# Designing a minibinder against a Fusobacterium Panacea domain protein

The target is the antitoxin SocA-like Panacea domain-containing protein from Fusobacterium.

Target sequence: MSNLDKICSLIFYKDNNISNLVLQKLLYFIQAYSLVKYGKEAFTEEIEAWMYGPVVPEAYYNVKNNNNFYKNNDYQMLDEKTSGIVEEVVDVFGKINPFVLVDLTHSYSPWKNAWENIGWNAIIDTKDIAEYHRERGNENNGSIF

Starting binder sequence: DAIMALIRELFESPPSGDREAARKAFEAMVQRRARQGAPSLLALLPHVDEVVDQFVDLRKSVQ

Here is the predicted structure of the unmutated complex.
């Protein structure tokens, strides 16, 4: 059982009505937060550039194929550091207008560079995510988003 | 940018009706904008199923 499975389980536990689009934006923010705060990935699955911003295709298709795929107890096995990140990201971003989330992720160079250089399905390198959001935090009074 | 302009038009003039109406509206918007100077948008057409799925999710923001 992957950390991605446990993370998605926790997201839906906190808000059972999260759309698949919002889920993908939350996964990007969780990964960015983990990379900046702890220097490690929250999950190992790839993040791709899509038209509406970053997507984790494995999670995207699991939810598309079964809306209840992650509505389970897997979150109970997630470590406390990662659980804390997930809870904060859901609390801050989970009810924000999805258009705002799309605009935000479009403004970040990891998506923008992948999209502009390769296009749809371009892999967004976690090194680029870490570098961009660390630098953003340095320039933005600690706010990495 | 051209992507955000396309997204905004889709939501300012949302198709009524089902998924097929949304697909046709998206394809028409892409074709028109490609003719008007954004031909790179034609690369979106193979991804119409994902675009429509995510459009439906964005539209649900009114719920």
């Amino acid at each position: 059982m992957s950390n991605l499975d446990k993370i998605c389980s926790l997201i839906f536990y906190k808000d059972n009505n999260i759309s698949n689009l919002v889920l993908q934006k939350l996964l990007y923010f969780i990964q960015a937060y983990s990379l900046v705060k702890y220097g490690k990935e929250a999950f190992t699955e790839e993040i791709e550039a899509w038209m509406y911003g970053p997507v984790v295709p494995e999670a995207y298709y699991n939810v598309k194929n079964n809306n209840n795929f992650y509505k389970n107890n897997d979150y109970q096995m997630l470590d406390e550091k990662t659980s804390g990140i997930v809870e904060e990201v859901v609390d801050v971003f989970g009810k924000i207008n999805p258009f705002v989330l799309v605009d935000l992720t479009h403004s970040y160079s990891p998506w923008k560079n992948a999209w502009e250089n390769i296009g749809w399905n371009a892999i967004i390198d976690t090194k680029d995510i870490a570098e961009y959001h660390r630098e953003r935090g340095n320039e933005n009074n600690g706010s990495i988003f | 940018d051209a992507i955000m302009a396309l997204i905004r038009e889709l939501f300012e003039s949302p198709p009524s009706g089902d998924r097929e109406a949304a697909r046709k509206a998206f394809e028409a918007m892409v074709q028109r904008r490609a003719r008007q100077g954004a031909p790179s948008l034609l690369a979106l057409l193979p991804h119409v199923d994902e675009v429509v799925d995510q459009f439906v999710d964005l539209r649900k923001s009114v719920q």

All structures and binding effects here are model predictions, and experiments might show something different.

## 1. Positions 8 and 51

The starting design is the first parent. This variant puts glycine in place of the binder's Arg8, which has no stable target contact, and proline in place of Val51, which rests against the target's Met51, Tyr52 and Trp120.

In the prediction, it looks like a far worse binder than the parent and cannot be placed reliably on the target. Both edits fall in helices, which glycine tends to loosen and proline to kink, so either could be responsible.

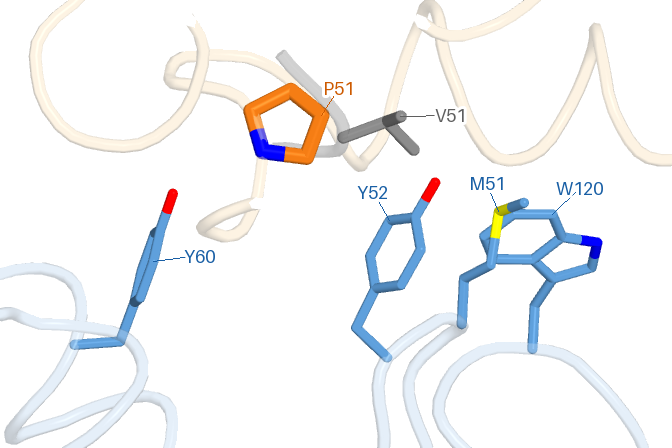
Proline in place of binder Val51 near target Met51, Tyr52 and Trp120, with the old side chain gray, the new one orange and target residues blue. Dashes in these pictures mark polar contacts in a single prediction; the text goes by what most predictions agree on, which may be fewer bonds.

## 2. Positions 10, 26 and 58

The binder takes lysine in place of Leu10, glutamine in place of Phe26 and tyrosine in place of Leu58. Leu10 grazes the target's Tyr52, Phe26 touches its Met51, and Leu58 lies against its Leu21, Tyr52 and Pro98.

Predicted engagement with the target fades sharply, and no dependable binding arrangement emerges. Polar groups may be costly in these greasy surroundings, and tyrosine may also be too bulky.

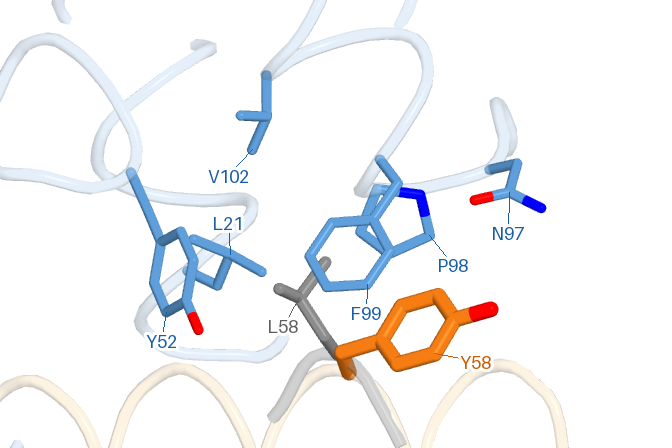
Tyrosine in place of binder Leu58, with target Leu21, Tyr52, Pro98 and Phe99.

## 3. Positions 17, 19 and 40

The edits are threonine in place of Gly17, proline in place of Arg19 and glutamate in place of Ser40. Only Arg19 faces the target, its positive charge near that of the target's Lys64.

Together they spare predicted affinity, and the parent stays. None of the new residues holds a target contact, although the binder's Gln54 now reaches the target's Trp50. Removing the like-charge pairing brings no net benefit, so the repulsion may be mild.

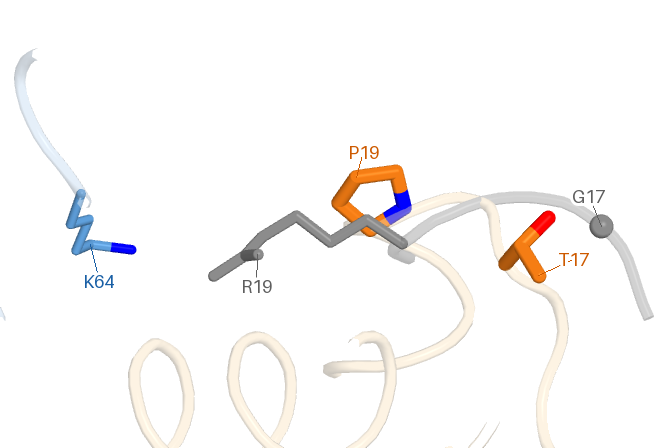
Proline in place of binder Arg19 and threonine in place of Gly17, with target Lys64.

## 4. Positions 7 and 57

Here the binder has leucine in place of Ile7 and methionine in place of Asp57. Ile7 touches the target's Met51, Tyr52 and Phe99. Asp57 meets the target's Ser19 and Leu21, hydrogen bonding to the latter's backbone.

The modelled variant looks like a worse binder than the parent. Leu7 loses the target's Phe99, while Met57 lies against its Asn20 and Leu21 without a hydrogen bond. Altered shape at one site and lost polarity at the other are both plausible costs.

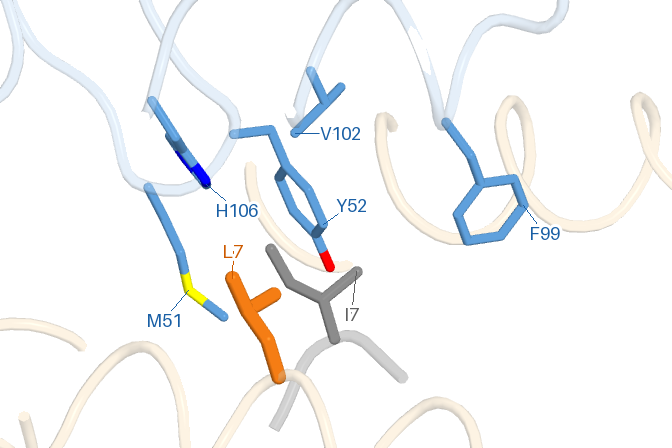
Leucine in place of binder Ile7, with target Met51, Tyr52 and Phe99.

## 5. Positions 44 and 58

This variant has valine in place of Leu44, which contacts the target's Met51, Trp115 and Trp120, and glycine in place of Leu58, which sits on its Leu21, Tyr52 and Pro98.

Engagement is expected to fade greatly. Val44 only brushes the target's Trp120, and Gly58 scarcely reaches its Leu21 and Pro98. The binder's Asp53 and Asp57 also lose hydrogen bonds, suggesting that shrinking the hydrophobic anchors unsettles the polar contacts too.

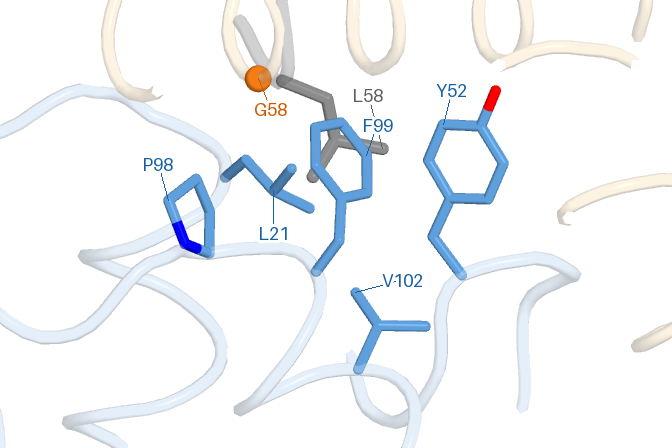
Glycine in place of binder Leu58, with target Leu21, Tyr52 and Pro98.

## 6. Positions 49 and 61

The binder receives glutamate in place of Asp49, which holds no target contact, and alanine in place of Ser61, which touches the target's Pro98.

The pair boosts predicted affinity, and this variant becomes the parent. Ala61 still touches the target's Pro98, and Glu49 remains free, so the contacts do not explain the gain. Both new residues favor helices more than the old ones, which may steady the fourth helix.

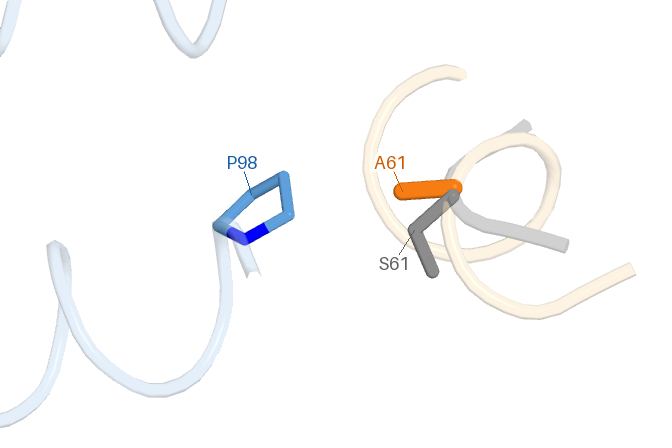
Alanine in place of binder Ser61, with target Pro98.

## 7. Positions 4, 6 and 7

The first helix takes leucine in place of Met4, alanine in place of Leu6 and leucine in place of Ile7. Met4 touches the target's Asp103 and His106, Leu6 its Met51, and Ile7 its Met51 and Tyr52.

By prediction, this looks like a worse binder than the parent. Leu7 keeps the same partners, but Leu4 and Ala6 lose theirs. The shorter side chains probably leave this helix with less grip.

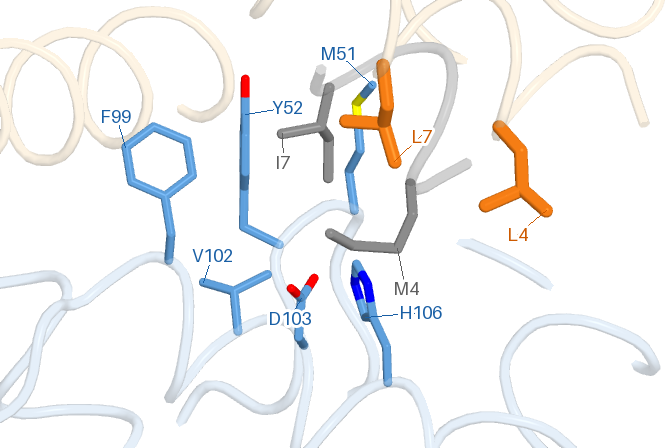
Leucine in place of both binder Ile7 and Met4, with target Met51, Tyr52, Asp103 and His106.

## 8. Positions 19, 47 and 57

The edits are alanine in place of Arg19, arginine in place of His47 and glutamate in place of Asp57. Arg19 is near the target's Lys64, and His47 rests on its Trp120. Asp57 touches the target's Ser19 and now hydrogen bonds to the backbone of both Asn20 and Leu21.

Modelled engagement fades steeply. Arg47 adds a hydrogen bond to the target's Asn121, and the binder's Glu49 forms a salt bridge with the target's Lys64. However, Glu57 loses the Ser19 contact and the Asn20 bond, and the binder's Met4 leaves the target's His106. Glutamate may be too long for this backbone site, though no edit is tested alone.

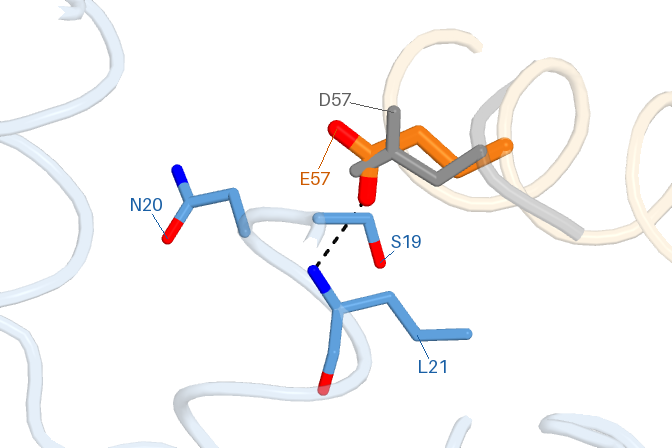
Glutamate in place of binder Asp57, with target Ser19, Asn20 and Leu21.

## 9. Positions 50 and 57

This variant carries isoleucine in place of Glu50 and methionine in place of the backbone-binding Asp57. Glu50 lies against the target's Trp50, Tyr60 and Trp120 and hydrogen bonds to its Tyr61.

The edits severely compromise predicted affinity. Ile50 keeps only the tryptophans, Met57 makes no hydrogen bond, and the binder's Asp53 loses its bond to the target's Tyr60. The drop exceeds that of the earlier Met57 variant, so isoleucine, a β-branched residue less suited to helices, may add to the cost.

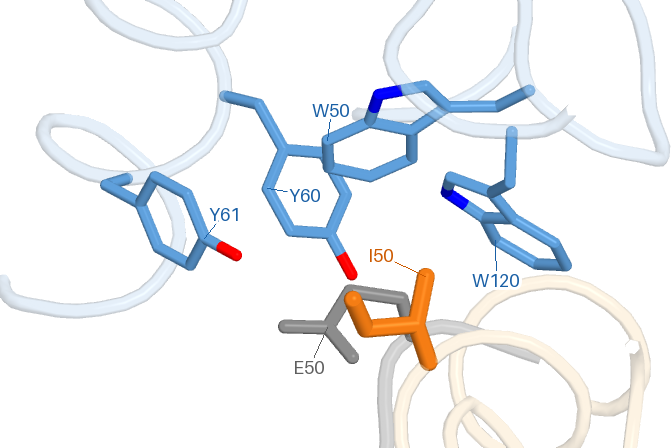
Isoleucine in place of binder Glu50, with target Trp50, Tyr60, Tyr61 and Trp120.

## 10. Positions 1 and 57

The binder has lysine in place of Asp1, which grazes the target's His106 and Trp111, and proline in place of Asp57, which bonds to the backbone of its Asn20 and Leu21.

The computed result looks like a far worse binder than the parent. Neither new residue holds a contact, and the binder's Leu58 comes away from the target's Leu21, Pro98 and Phe99. Proline probably distorts the helix besides removing the hydrogen bonds.

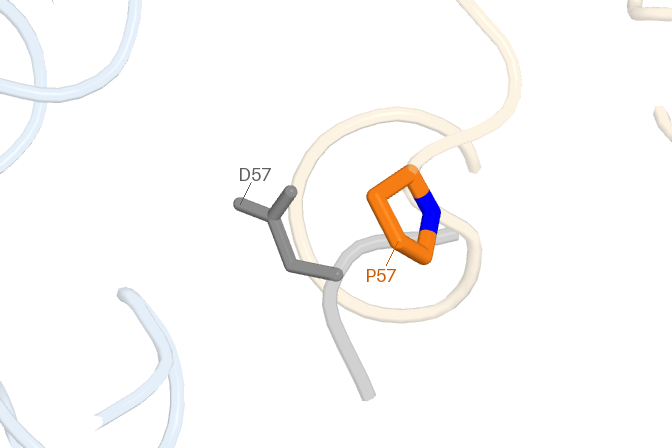
Proline in place of binder Asp57, with the old binder laid onto the new pose and no target residue near enough to draw.

## 11. Positions 3, 50 and 58

The edits are histidine in place of Ile3, arginine in place of Glu50 and phenylalanine in place of Leu58. Ile3 touches the target's Met51, His106 and Trp115, Glu50 bonds to its Tyr61, and Leu58 meets its Leu21, Pro98 and Phe99.

Predicted engagement fades drastically, leaving no trustworthy placement. Each edit brings a larger side chain into the interface, so crowding is plausible, as is a penalty for reversing the charge at position 50.

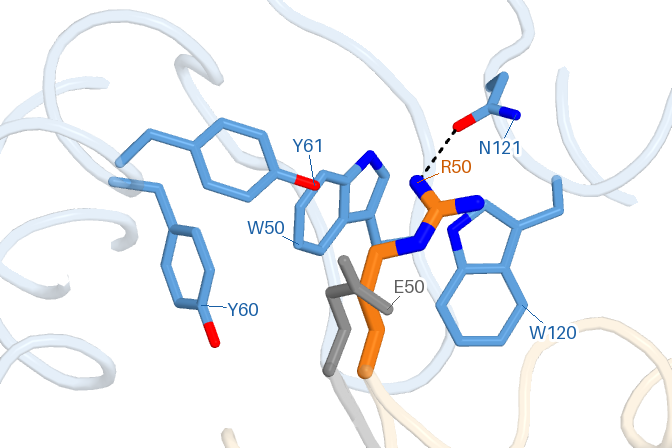
Arginine in place of binder Glu50, with target Trp50, Tyr60, Tyr61 and Trp120.

## 12. Positions 12 and 50

This variant puts arginine in place of Glu12, which has no lasting target contact, and alanine in place of Glu50, which meets the target's Trp50, Tyr60, Tyr61 and Trp120.

The edits boost predicted affinity, making this the new parent. Ala50 keeps the tryptophans but loses the tyrosines, and Arg12 gains no partner, so the contacts leave the improvement unexplained. The bond to the target's Tyr61 appears dispensable, and small, helix-friendly alanine may fit where isoleucine and arginine do not.

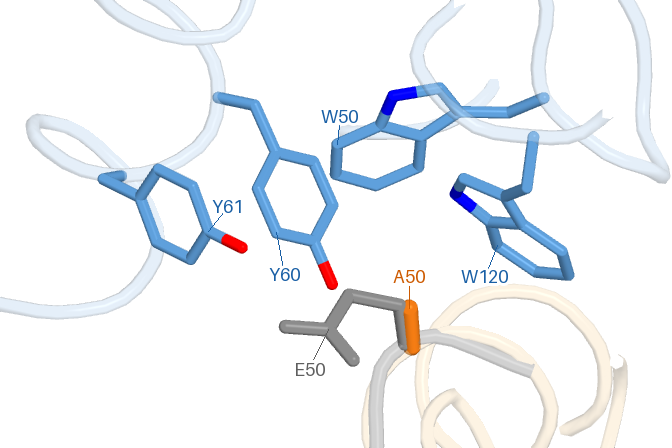
Alanine in place of binder Glu50, with target Trp50, Tyr60, Tyr61 and Trp120.

## 13. Positions 14, 36 and 50

The binder takes valine in place of Pro14, glutamate in place of Gln36 and glutamate in place of Ala50. Of the old residues, only Ala50 touches the target, at Trp50 and Trp120.

The model makes this look like a better binder than the parent, and all three edits are carried forward. Glu50 regains the target's Tyr60 and the bond to Tyr61, while Val14 and Glu36 make no steady contact. Since the opposite swap also accompanies a gain, glutamate cannot simply take the credit, and the other edits may act indirectly.

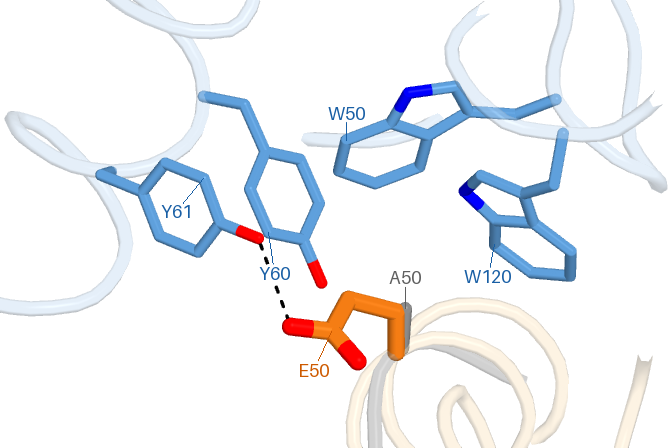
Glutamate in place of binder Ala50, with target Trp50, Tyr60, Tyr61 and Trp120.

## 14. Positions 47, 50 and 54

The edits are tryptophan in place of His47, valine in place of Glu50 and lysine in place of Gln54. His47 and Glu50 both touch the target's Trp120, Glu50 bonds to its Tyr61, and Gln54 lies against its Leu21 and Tyr52.

Engagement is predicted to fade sharply, with no reliable complex. Added bulk, a β-branched helix residue and a partly buried positive charge are all possible causes.

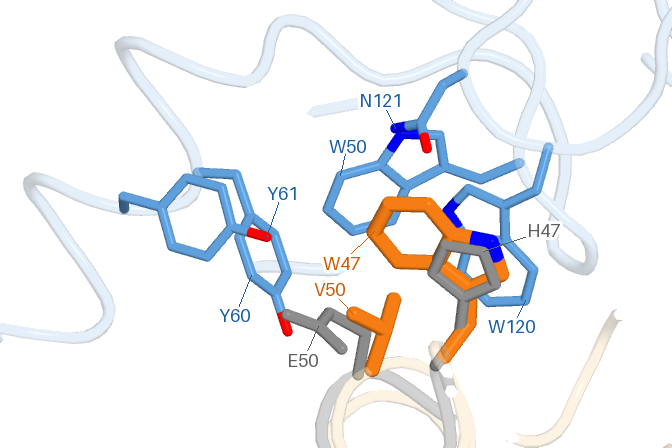
Tryptophan in place of binder His47 and valine in place of Glu50, laid onto the earlier design's pose beside target Trp50, Tyr61 and Trp120.

## 15. Positions 3, 7 and 53

This variant has glutamate in place of Ile3, aspartate in place of Ile7 and tyrosine in place of Asp53. Both isoleucines touch the target's Met51, with Ile3 also on His106 and Trp115, and Ile7 on Tyr52. Asp53 hydrogen bonds to the target's Tyr60 and forms a salt bridge with its Lys64.

The edits heavily compromise predicted affinity. Glu3, Asp7 and Tyr53 hydrogen bond to the target's Trp115, Tyr52 and Asn20, respectively, and the binder's Glu50 takes over the polar links of Asp53. These bonds probably cannot repay the cost of burying charges in a hydrophobic patch.

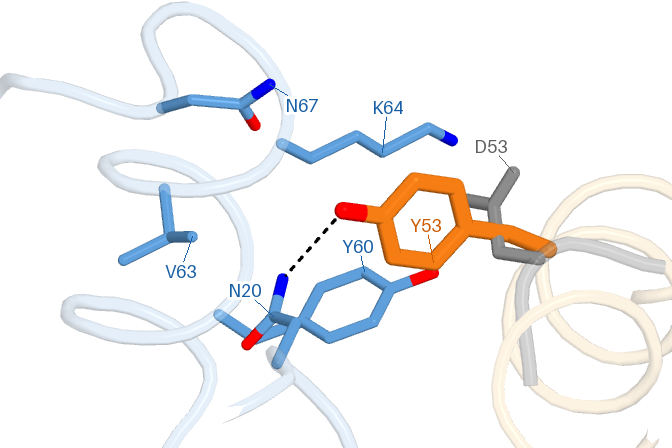
Tyrosine in place of binder Asp53, with target Asn20, Tyr60 and Lys64.

## 16. Positions 3 and 62

The binder receives valine in place of Ile3, which touches the target's Met51, His106 and Trp115, and isoleucine in place of Val62, which touches its Phe99.

In the model, this looks like neither a better nor a worse binder than the parent, which is retained. Both positions keep their partners, and Val3 adds the target's Trp111. Modest size changes seem tolerable here when the side chains stay hydrophobic.

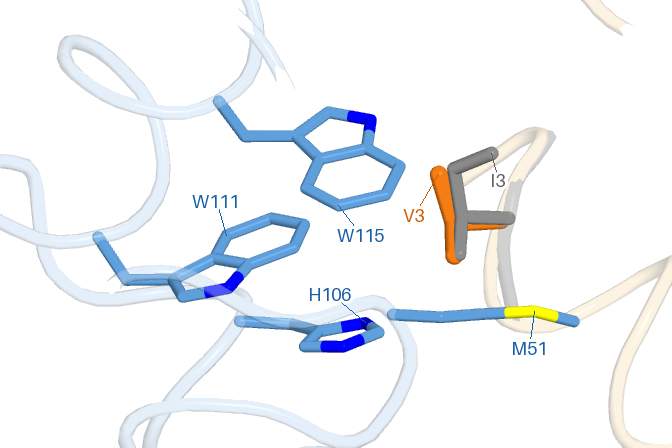
Valine in place of binder Ile3, with target Met51, His106, Trp111 and Trp115.

## 17. Positions 26 and 54

The edits are isoleucine in place of Phe26, which touches the target's Met51, and glycine in place of Gln54, which rests on its Leu21 and Tyr52.

Computed engagement fades. Ile26 loses its contact, and Gly54 only skims its partners. The backbone at binder Val51 and Phe55 now hydrogen bonds to the target's Tyr52, which apparently does not make up for the lost packing.

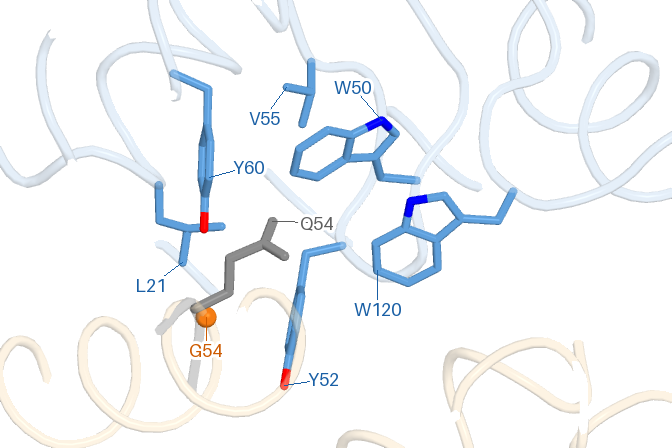
Glycine in place of binder Gln54, with target Leu21, Trp50 and Tyr52.

## 18. Positions 12 and 49

This variant restores two starting residues, with glutamate in place of Arg12 and aspartate in place of Glu49. Neither position holds a steady target contact.

The edits spare predicted affinity, and the parent stays. The restored residues also lack contacts. This suggests that the earlier gains owe more to the accompanying edits at positions 61 and 50, though neither is tested alone.

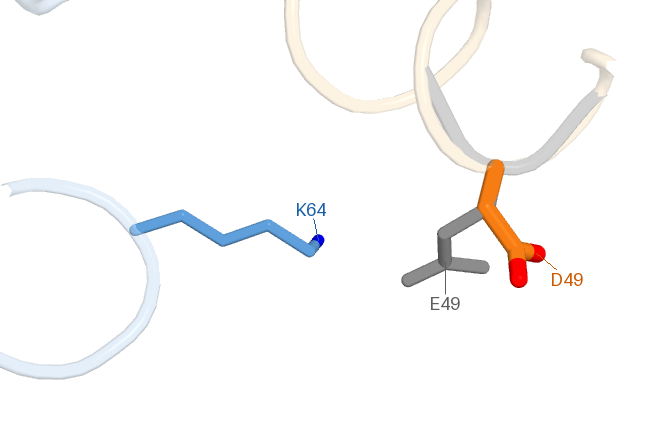
Aspartate in place of binder Glu49, with target Lys64.

## 19. Positions 12, 24 and 61

The binder takes glutamate in place of Arg12, arginine in place of Lys24 and aspartate in place of Ala61. Only Ala61 touches the target, at Pro98.

By prediction, it looks about as good a binder as the parent, which is kept. Asp61 stays against the target's Pro98 and adds a hydrogen bond to its Ser19, while Glu12 and Arg24 remain free. Position 61 thus seems to accept a charge, perhaps because the new bond offsets the cost of shedding water.

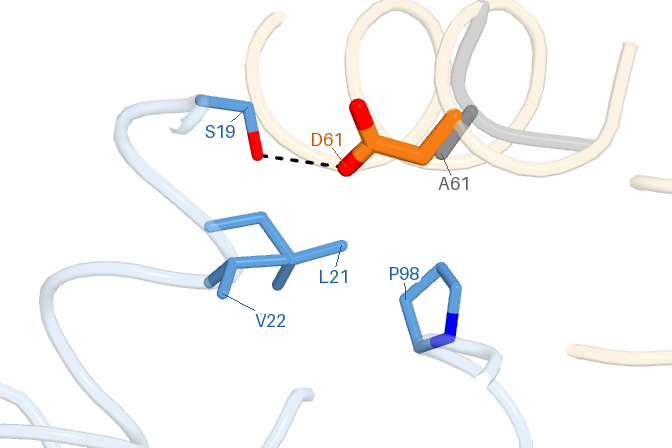
Aspartate in place of binder Ala61, with target Ser19, Leu21 and Pro98.

## The resulting design

The best design is variant 13, which has a confidently modelled interface and is predicted to bind far better than the start. It carries arginine in place of Glu12, valine in place of Pro14, glutamate in place of Gln36, glutamate in place of Asp49 and alanine in place of Ser61.

Final binder sequence: DAIMALIRELFRSVPSGDREAARKAFEAMVQRRAREGAPSLLALLPHVEEVVDQFVDLRKAVQ

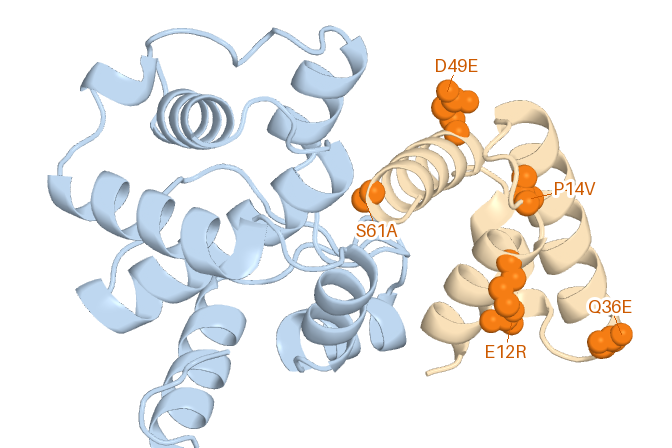
The whole final complex, with the target pale blue, the binder pale orange and side chains that differ from the start as orange spheres.

## What this target wants from a binder

The predictions favor hydrophobic cover for the target's Met51, Tyr52, His106, Trp115 and Trp120. The binder supplies it through isoleucine or valine at position 3, together with Met4, Leu6, Ile7, Phe26, Leu44 and Val51, with His47 also resting on the target's Trp120. Around the target's Leu21, Pro98 and Phe99, they favor binder Gln54, a medium-sized leucine at 58, alanine or aspartate at 61, and valine or isoleucine at 62.

Among polar contacts, they favor binder Asp57 against the backbone of the target's Asn20 and Leu21, since every variant replacing it fares worse, and Asp53 beside the target's Tyr60 and Lys64. Position 50 accepts glutamate or alanine.

The predictions disfavor proline or glycine in the contacting stretch of the fourth helix, charges in the hydrophobic patches, aromatic rings at 58, and β-branched residues or arginine at 50. These preferences are inferred from combined edits, but they repeatedly suggest that a new hydrogen bond does not compensate for disrupted packing.